Substitutions in an antibody Fv modelled against a CdiI immunity protein

The target was a bacterial CdiI immunity protein domain-containing protein, with this sequence: MTPVEIEDLRQFFGAYFHQDWCLDANEPDQIVQQYLSEGRSLKELTRLALLIEKYAELMDDDSALERALFSDLWCYYMPSADGLAAHAWLRHVASLLKATK

The starting antibody Fv, numbered sequentially along each chain, was: VH: QVQLQQSGPGLVKPSQTLSLTCGISGDSVSITKVKWNWLRQSPSRGLEWLGRTVYQSKWKNDYAVSMKSRITINPDTSRNQFSLQLNSVTPEDTAVYYCARRTYEVKSSELIFFVVWGRGTLVTVSS VL: QSVLTQPPSASGTPGQRVTISCSGSSSNIGRGGVNWYQQVPGKPPKLLIYYDSRRSSGVSDRFSGSKSGTSASLAISGLQSEDEADYYCEAIDPSIKEMVFGGGTKLTVL

The predicted pose of the binder on its target:
């Protein structure tokens, strides 16, 4: 992925799933809803969803992907703590972003 | 530059309400996603987080579990400040009280945590 | 009774390297980032380190932070007399939805 694509992912994961994210919401879907409530265009949401899917495809291993979410994208949410595979969680987030009209 | 100016009485009698105000310059209290916090510090308990108020589409307040029954934090957009009220105080509430602004920003190549503290207000709860 | 455990004191001589530990649990340090603050008497805390190891703007590169499992460490290299202060660690604990702090470490420069 290009540096611009990684920066776009950081603007989502780092800014919304920051180290204090659990004070902002009770569960990660509420963080996604906060992002959605800020008047994003369908084009912006579709682009982000595609970037998330592209990022998830870079790694086969769920543990490696979870570590990359933290180290590369600055995401403090840990899907495994909720019994979720990182690939499954990222596909879920992408589906939430695509479902908004 | 954002600055925080604390005010309020330094002496409060037991069973009364502790009231403090944190004035804000260089920023609006209603700026979205900025966390406006109250904390306190005492020799016996060290630093403790009391709660916060945040504007994000609407105002949300979060309080420490131990304080939840006695605490209120209120933003005041017209005066550009936020306040702390702590009801039914005891000598165990004696502490230096701080307000603090917390926010996270993502720039091109950096994650930045920005925190600004007020100067602190010693509040003594004594008869 | 702080949620995070720090040694109450540490000491060193000018030019030395000193480390200050911060022990927590899987529910706080193990899940959240760690911030470190310096506090000079009579002043509010000053942010040194955030997100485990990132230095705040204007903070000397003599200060560094690290985290492993449920423990974090602040290191101060090239110790100077002005480093004499109290040092606090902080983390978020998602299980109680609170910000939690260490009890503080008083650093003395001999």

All structures and outcomes here come from computed predictions, and no affinity was measured.

The first variant, light-chain N35V + Y51D, was predicted to weaken binding. In CDR-L1, N35 had hydrogen-bonded to target Q19, which valine only grazed. In CDR-L2, D51 kept a backbone hydrogen bond to target Q19 and added a bond to target Y76, but lacked the tyrosine's packing against Q19. Both substitutions thus reduced contact with the same glutamine, a plausible cause. The starting design remained the baseline.

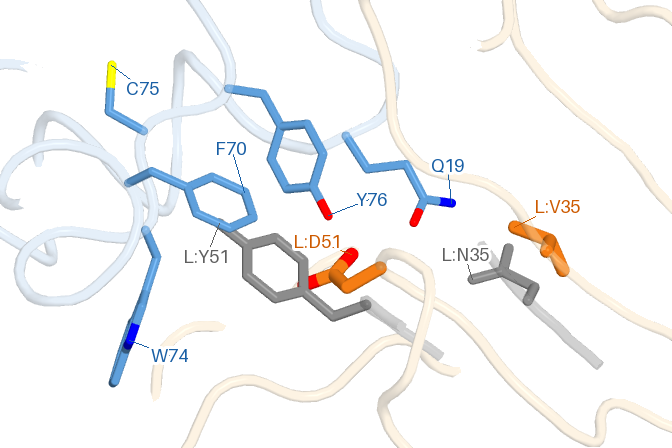
Light-chain N35V + Y51D are shown near target Q19 and Y76, with old side chains gray, new ones orange and target residues blue. In every panel, a dashed line is a polar contact in that particular model; only those that persist from model to model count as bonds in the text.

Light-chain G33M + D52F was predicted to be strongly deleterious. Both original residues, in CDR-L1 and CDR-L2, had made only glancing contact. Methionine now packed against target Q19, F70 and Y76, and phenylalanine against F70. Those additions did not explain the result, although replacing a glycine can strain a loop, and larger side chains can crowd an interface.

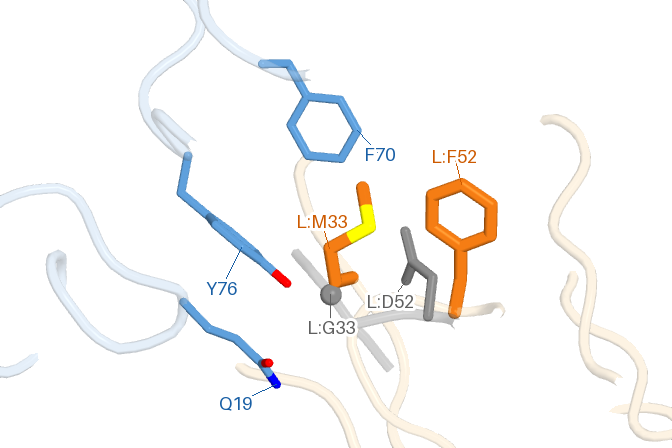
Light-chain G33M + D52F are shown with target Q19, F70 and Y76.

Heavy-chain S57I + E110W gave a poorer predicted binder. Isoleucine in CDR-H2 rested against target S37, which serine had only brushed, while tryptophan in CDR-H3 made as little contact with target W74 as glutamate had. Hydrophobic groups usually help when buried, so these two may have added greasy surface for little return.

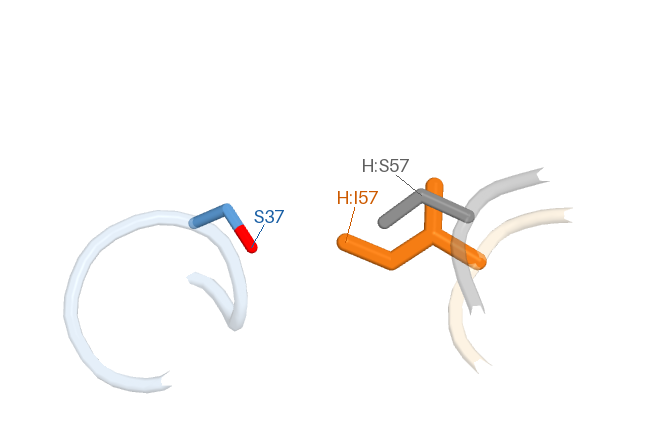
Heavy-chain S57I is shown beside target S37.

Heavy-chain K35R + light-chain R54V was predicted to strengthen binding. In CDR-H1, arginine preserved lysine's salt bridge to target D24 and added a hydrogen bond to target H18, as its broad guanidinium group can serve several partners. In CDR-L2, valine gave up a marginal contact with target W74. The new bond was a possible explanation, though neither substitution was tested alone. This variant became the baseline.

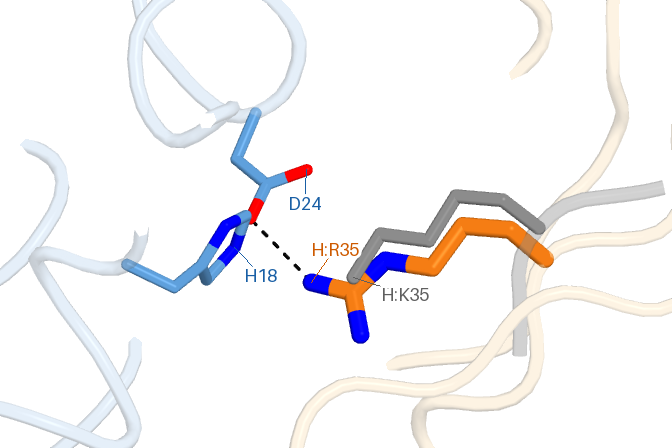
Heavy-chain K35R is shown with target H18 and D24.

With heavy-chain K60Y + K107H, binding was predicted to weaken. K60 in CDR-H2 had donated a hydrogen bond to the backbone of target L23, whereas tyrosine found no stable partner. Position 107 in CDR-H3 stayed at the fringe of target E7 and Q11. Removing two positive charges may also have been costly against such an acidic surface.

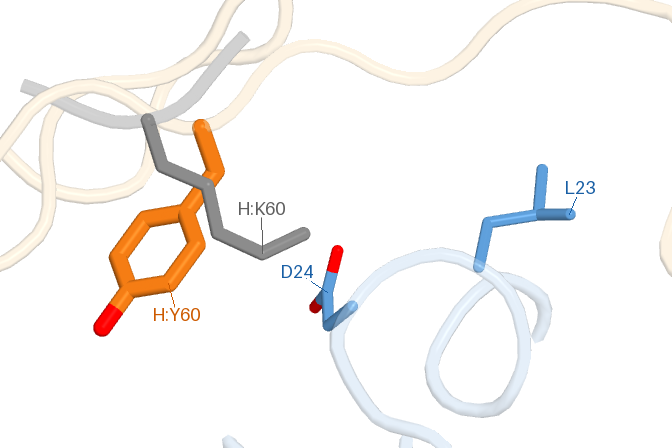
Heavy-chain K60Y is shown near target L23 and D24.

Heavy-chain R52M + light-chain I92Q was a much poorer predicted binder. R52 in CDR-H2 had formed a salt bridge with target D24, hydrogen-bonded to the backbone of target L23 and packed against that residue. Methionine retained only the packing. In CDR-L3, glutamine gained hydrogen bonds to target D20 and the Q19 backbone but lost isoleucine's contact with L23. Losing the arginine's polar interactions was a likely cost, though the glutamine may have contributed.

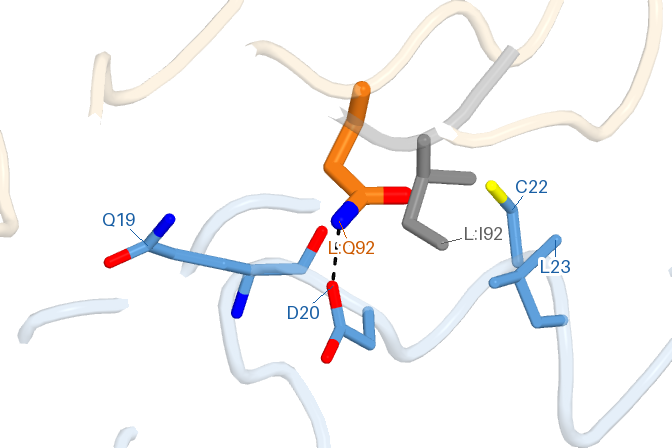
Light-chain I92Q is shown among target Q19, D20, C22 and L23.

Heavy-chain K33R + S57T was predicted to be neutral. K33 in CDR-H1 had hydrogen-bonded to target Y16 and paired with target E38, while lying near the like-charged target R40. Arginine instead packed on Y16 and bonded to the backbone of target A15. Threonine exchanged serine's hydrogen bonds to target S37 for packing on S37 and E38. Gains and losses apparently balanced, and the baseline was kept.

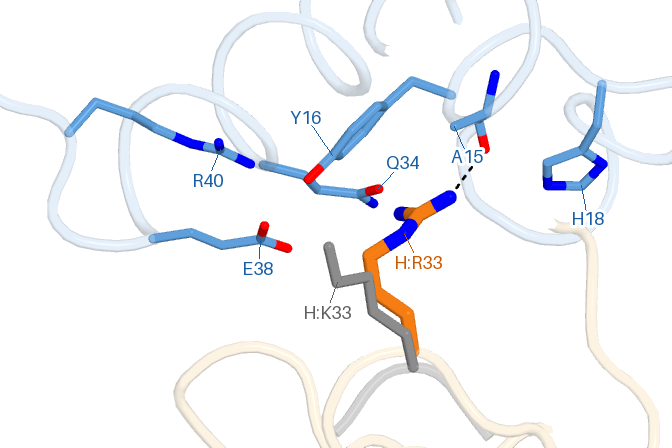
Heavy-chain K33R is shown with target A15, Y16, E38 and R40.

Light-chain P94R + M99L, both in CDR-L3, was predicted to be beneficial. Proline had packed only on target C22, whereas arginine also lay against target W21 and reached target D82 to form a salt bridge. Its long aliphatic stem and charged tip suited a site with hydrophobic and acidic residues together. Leucine kept methionine's contact with target L23 and added target D20. Either could have helped, and both entered the baseline.

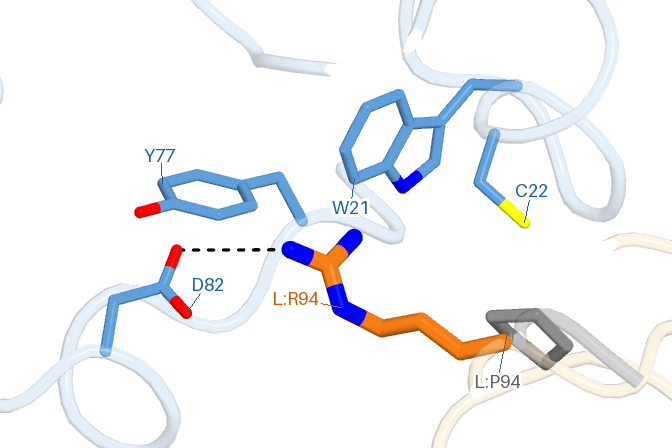
Light-chain P94R is shown with target W21, C22 and D82.

Light-chain R31T + L99F left predicted binding about unchanged and was not adopted. In CDR-L1, threonine lost arginine's packing on target A81 and only skimmed target Y76. Phenylalanine covered target D20 and L23 as leucine had, suggesting that position 99 tolerated different hydrophobic shapes. Elsewhere, heavy-chain R102 lost its salt bridge to target D20, while light-chain D52 gained a hydrogen bond to target Y76.

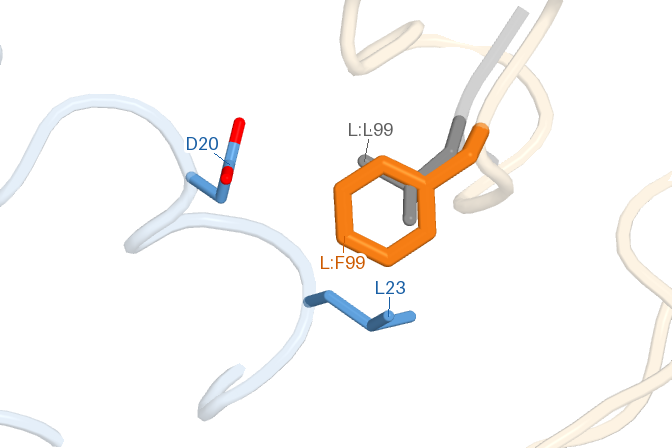
Light-chain L99F is shown beside target D20 and L23.

Heavy-chain T103S + light-chain I92F was predicted to weaken binding greatly. Position 103 in CDR-H3 had no lasting target contact either way. Phenylalanine met the same target residues as isoleucine, D20, C22 and L23, but light-chain Y51 lost its hydrogen bonding to target Q19, and light-chain R94 lost contact with target W21. The ring may have been too bulky and displaced nearby contacts, although an effect of serine on loop shape could not be excluded.

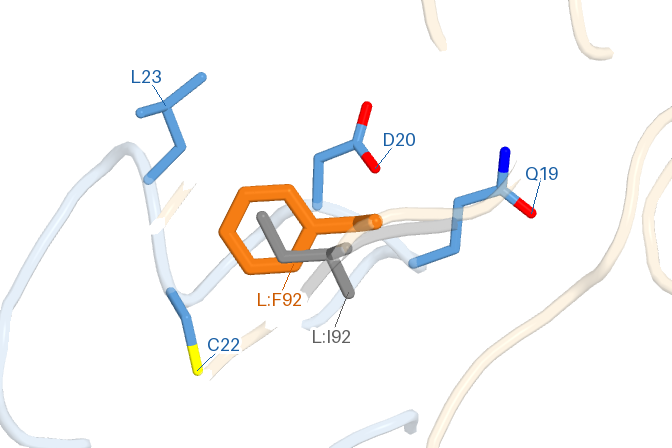
Light-chain I92F is shown among target Q19, D20, C22 and L23.

Heavy-chain L111Y + light-chain I92A produced a better predicted binder. In CDR-H3, leucine had packed only on target W74. Tyrosine extended that contact to target G14 and H18 and hydrogen-bonded to the backbone of target Q19. Alanine withdrew from target C22 and L23, touching only D20. The gain could have come from the tyrosine's reach, from relief of crowding at position 92, or from both. The pair was carried into the baseline.

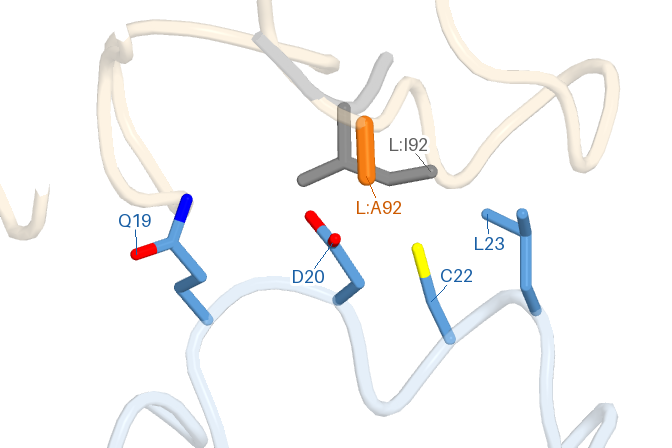
Light-chain I92A is shown with target Q19, D20, C22 and L23.

Heavy-chain R35K + Y111L, which restored two starting residues, was predicted to be neutral. Lysine kept the salt bridge to target D24 without the bond to target H18, and leucine again touched only target W74. Since these losses together cost little, the earlier gains may have owed more to the accompanying light-chain substitutions, R54V and I92A, than the contacts suggested. The baseline retained heavy-chain R35 and Y111.

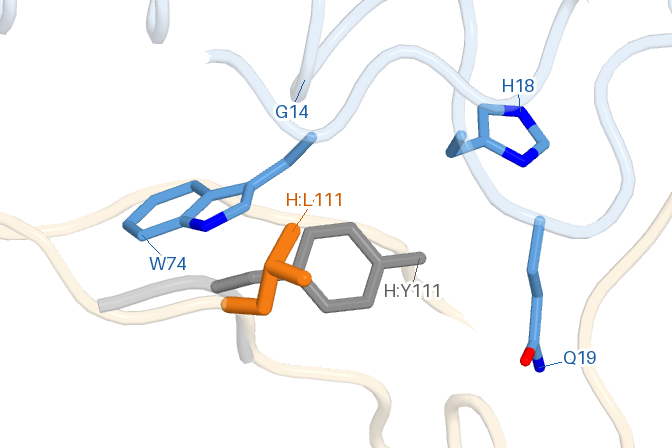
Heavy-chain Y111L is shown with target G14, H18, Q19 and W74.

For heavy-chain E110T + light-chain R94P, the prediction was far weaker binding. Threonine lost only a faint contact with target W74. In the current baseline, however, R94 formed salt bridges with both target E27 and D82 and packed on target W21 and C22, and proline preserved only the C22 contact. The arginine's removal seemed the likelier cause, though it was not isolated.

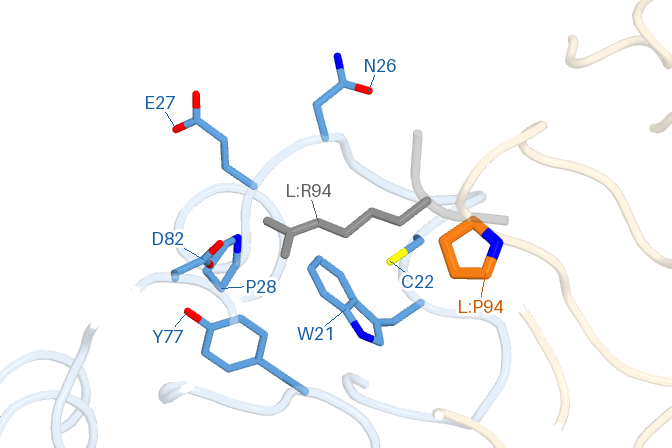
Light-chain R94P is shown with target W21, C22, E27 and D82.

Heavy-chain K107S + S108V was neutral in its predicted effect and was not retained. Lysine had made no stable contact, and serine merely brushed target Q11 and W74. Valine, like the serine it replaced, stayed peripheral, near target E7 and now R10. Neighbouring heavy-chain S109 lost a hydrogen bond to target E7, but this stretch of CDR-H3 appeared tolerant.

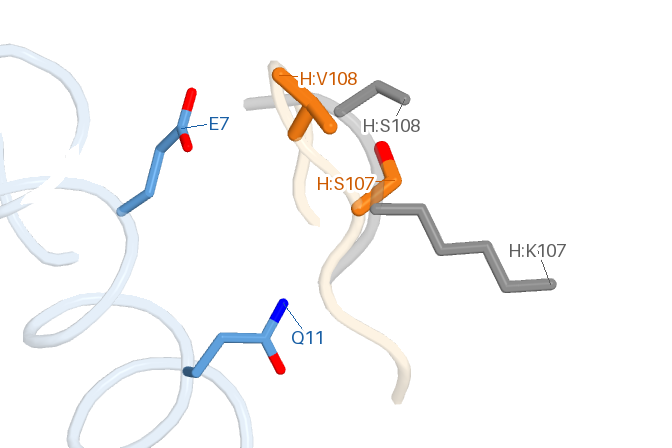
Heavy-chain K107S + S108V are shown near target E7 and Q11.

Heavy-chain K33H + S57Q was also predicted to be neutral, leaving the baseline in place. Histidine kept the packing on target Y16 but not the hydrogen bond, replaced the salt bridge to target E38 with a hydrogen bond, and removed the like-charge approach to target R40. Glutamine reached farther than serine and bonded to target Q34 and S37. This mixed-charge edge seemed to accept several polar arrangements.

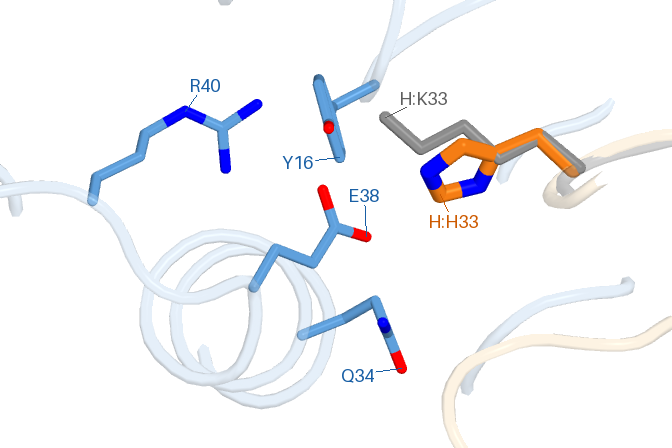
Heavy-chain K33H is shown with target Y16, E38 and R40.

Heavy-chain V106P + light-chain A92F was predicted to be severely deleterious. V106 in CDR-H3 had nestled against target R10, Q11, G14, A15 and W74, with a backbone hydrogen bond to Q11. Proline, which lacks a backbone NH and restricts loop shape, kept only packing on Q11. Phenylalanine regained target C22 and L23, but light-chain Y51 again lost its backbone bond to target Q19, as with I92F. Both substitutions were plausible culprits.

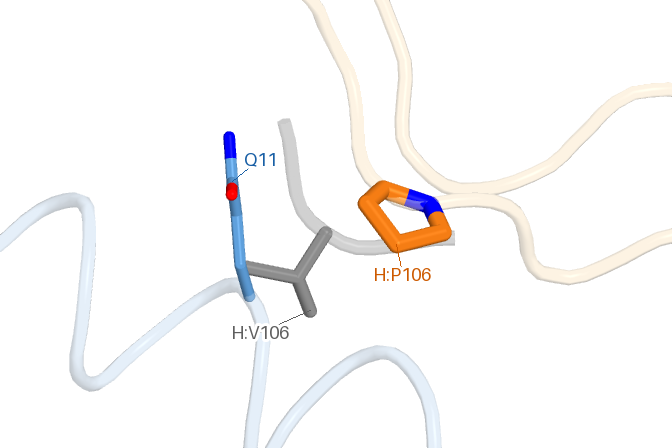
Heavy-chain V106P is shown near target Q11, with the old binder laid onto the new pose.

Heavy-chain Y111L + light-chain R94P was a poorer predicted binder. Leucine lost the tyrosine's contacts with target G14, H18 and Q19, while proline lost the packing on target W21 and the salt bridges to target E27 and D82. Y111L had been tolerated alongside heavy-chain R35K, whereas both variants containing R94P fell below the baseline, which pointed to the arginine as the more important residue.

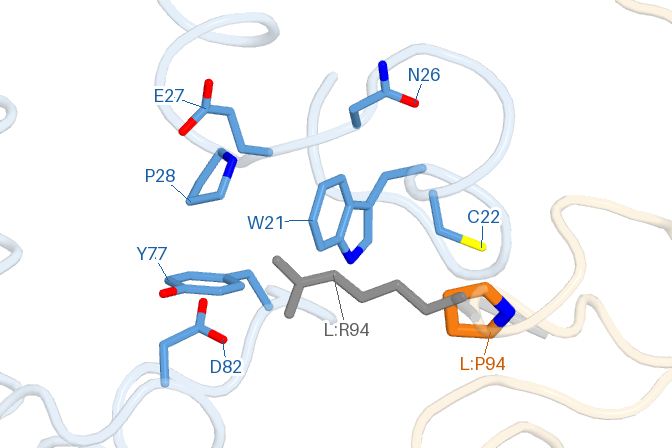
Light-chain R94P is shown near target W21, C22, E27 and D82.

The best design was therefore the baseline established by heavy-chain L111Y + light-chain I92A. It carried heavy-chain K35R + L111Y and light-chain R54V + I92A + P94R + M99L, and was a far better predicted binder than the start, with a confidently modelled interface.

Its sequence was: VH: QVQLQQSGPGLVKPSQTLSLTCGISGDSVSITKVRWNWLRQSPSRGLEWLGRTVYQSKWKNDYAVSMKSRITINPDTSRNQFSLQLNSVTPEDTAVYYCARRTYEVKSSEYIFFVVWGRGTLVTVSS VL: QSVLTQPPSASGTPGQRVTISCSGSSSNIGRGGVNWYQQVPGKPPKLLIYYDSVRSSGVSDRFSGSKSGTSASLAISGLQSEDEADYYCEAADRSIKELVFGGGTKLTVL

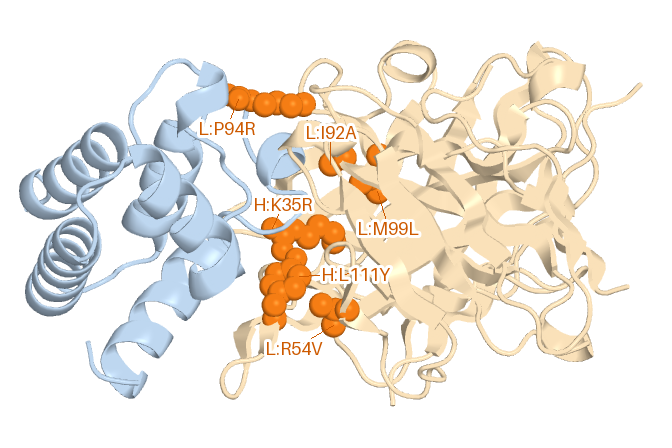
The final complex is shown with the target pale blue, the binder pale orange and side chains differing from the start as orange spheres.

Overall, the predictions favored positive side chains facing the target's acidic residues: light-chain R94 at target E27 and D82, and heavy-chain R52 with either arginine or lysine at heavy-chain 35 at target D24. They favored a small residue at light-chain 92 beside target D20, and a hydrophobic one, such as leucine or phenylalanine, at light-chain 99 against target L23. Heavy-chain V106 fitted the target helix around Q11 and G14, with tyrosine or leucine at heavy-chain 111 covering target W74. Light-chain N35 and Y51 supplied hydrogen bonds to target Q19, and heavy-chain Y104, never varied, packed across target H18 to D20. Heavy-chain 33 and 57 accepted various polar residues.

With the caution that every substitution was tested in a pair, the predictions argued against phenylalanine at light-chain 92, proline at heavy-chain 106, removing the arginines at heavy-chain 52 or light-chain 94, and adding hydrophobic bulk at marginal positions such as light-chain 33 and 52 simply to make more contact.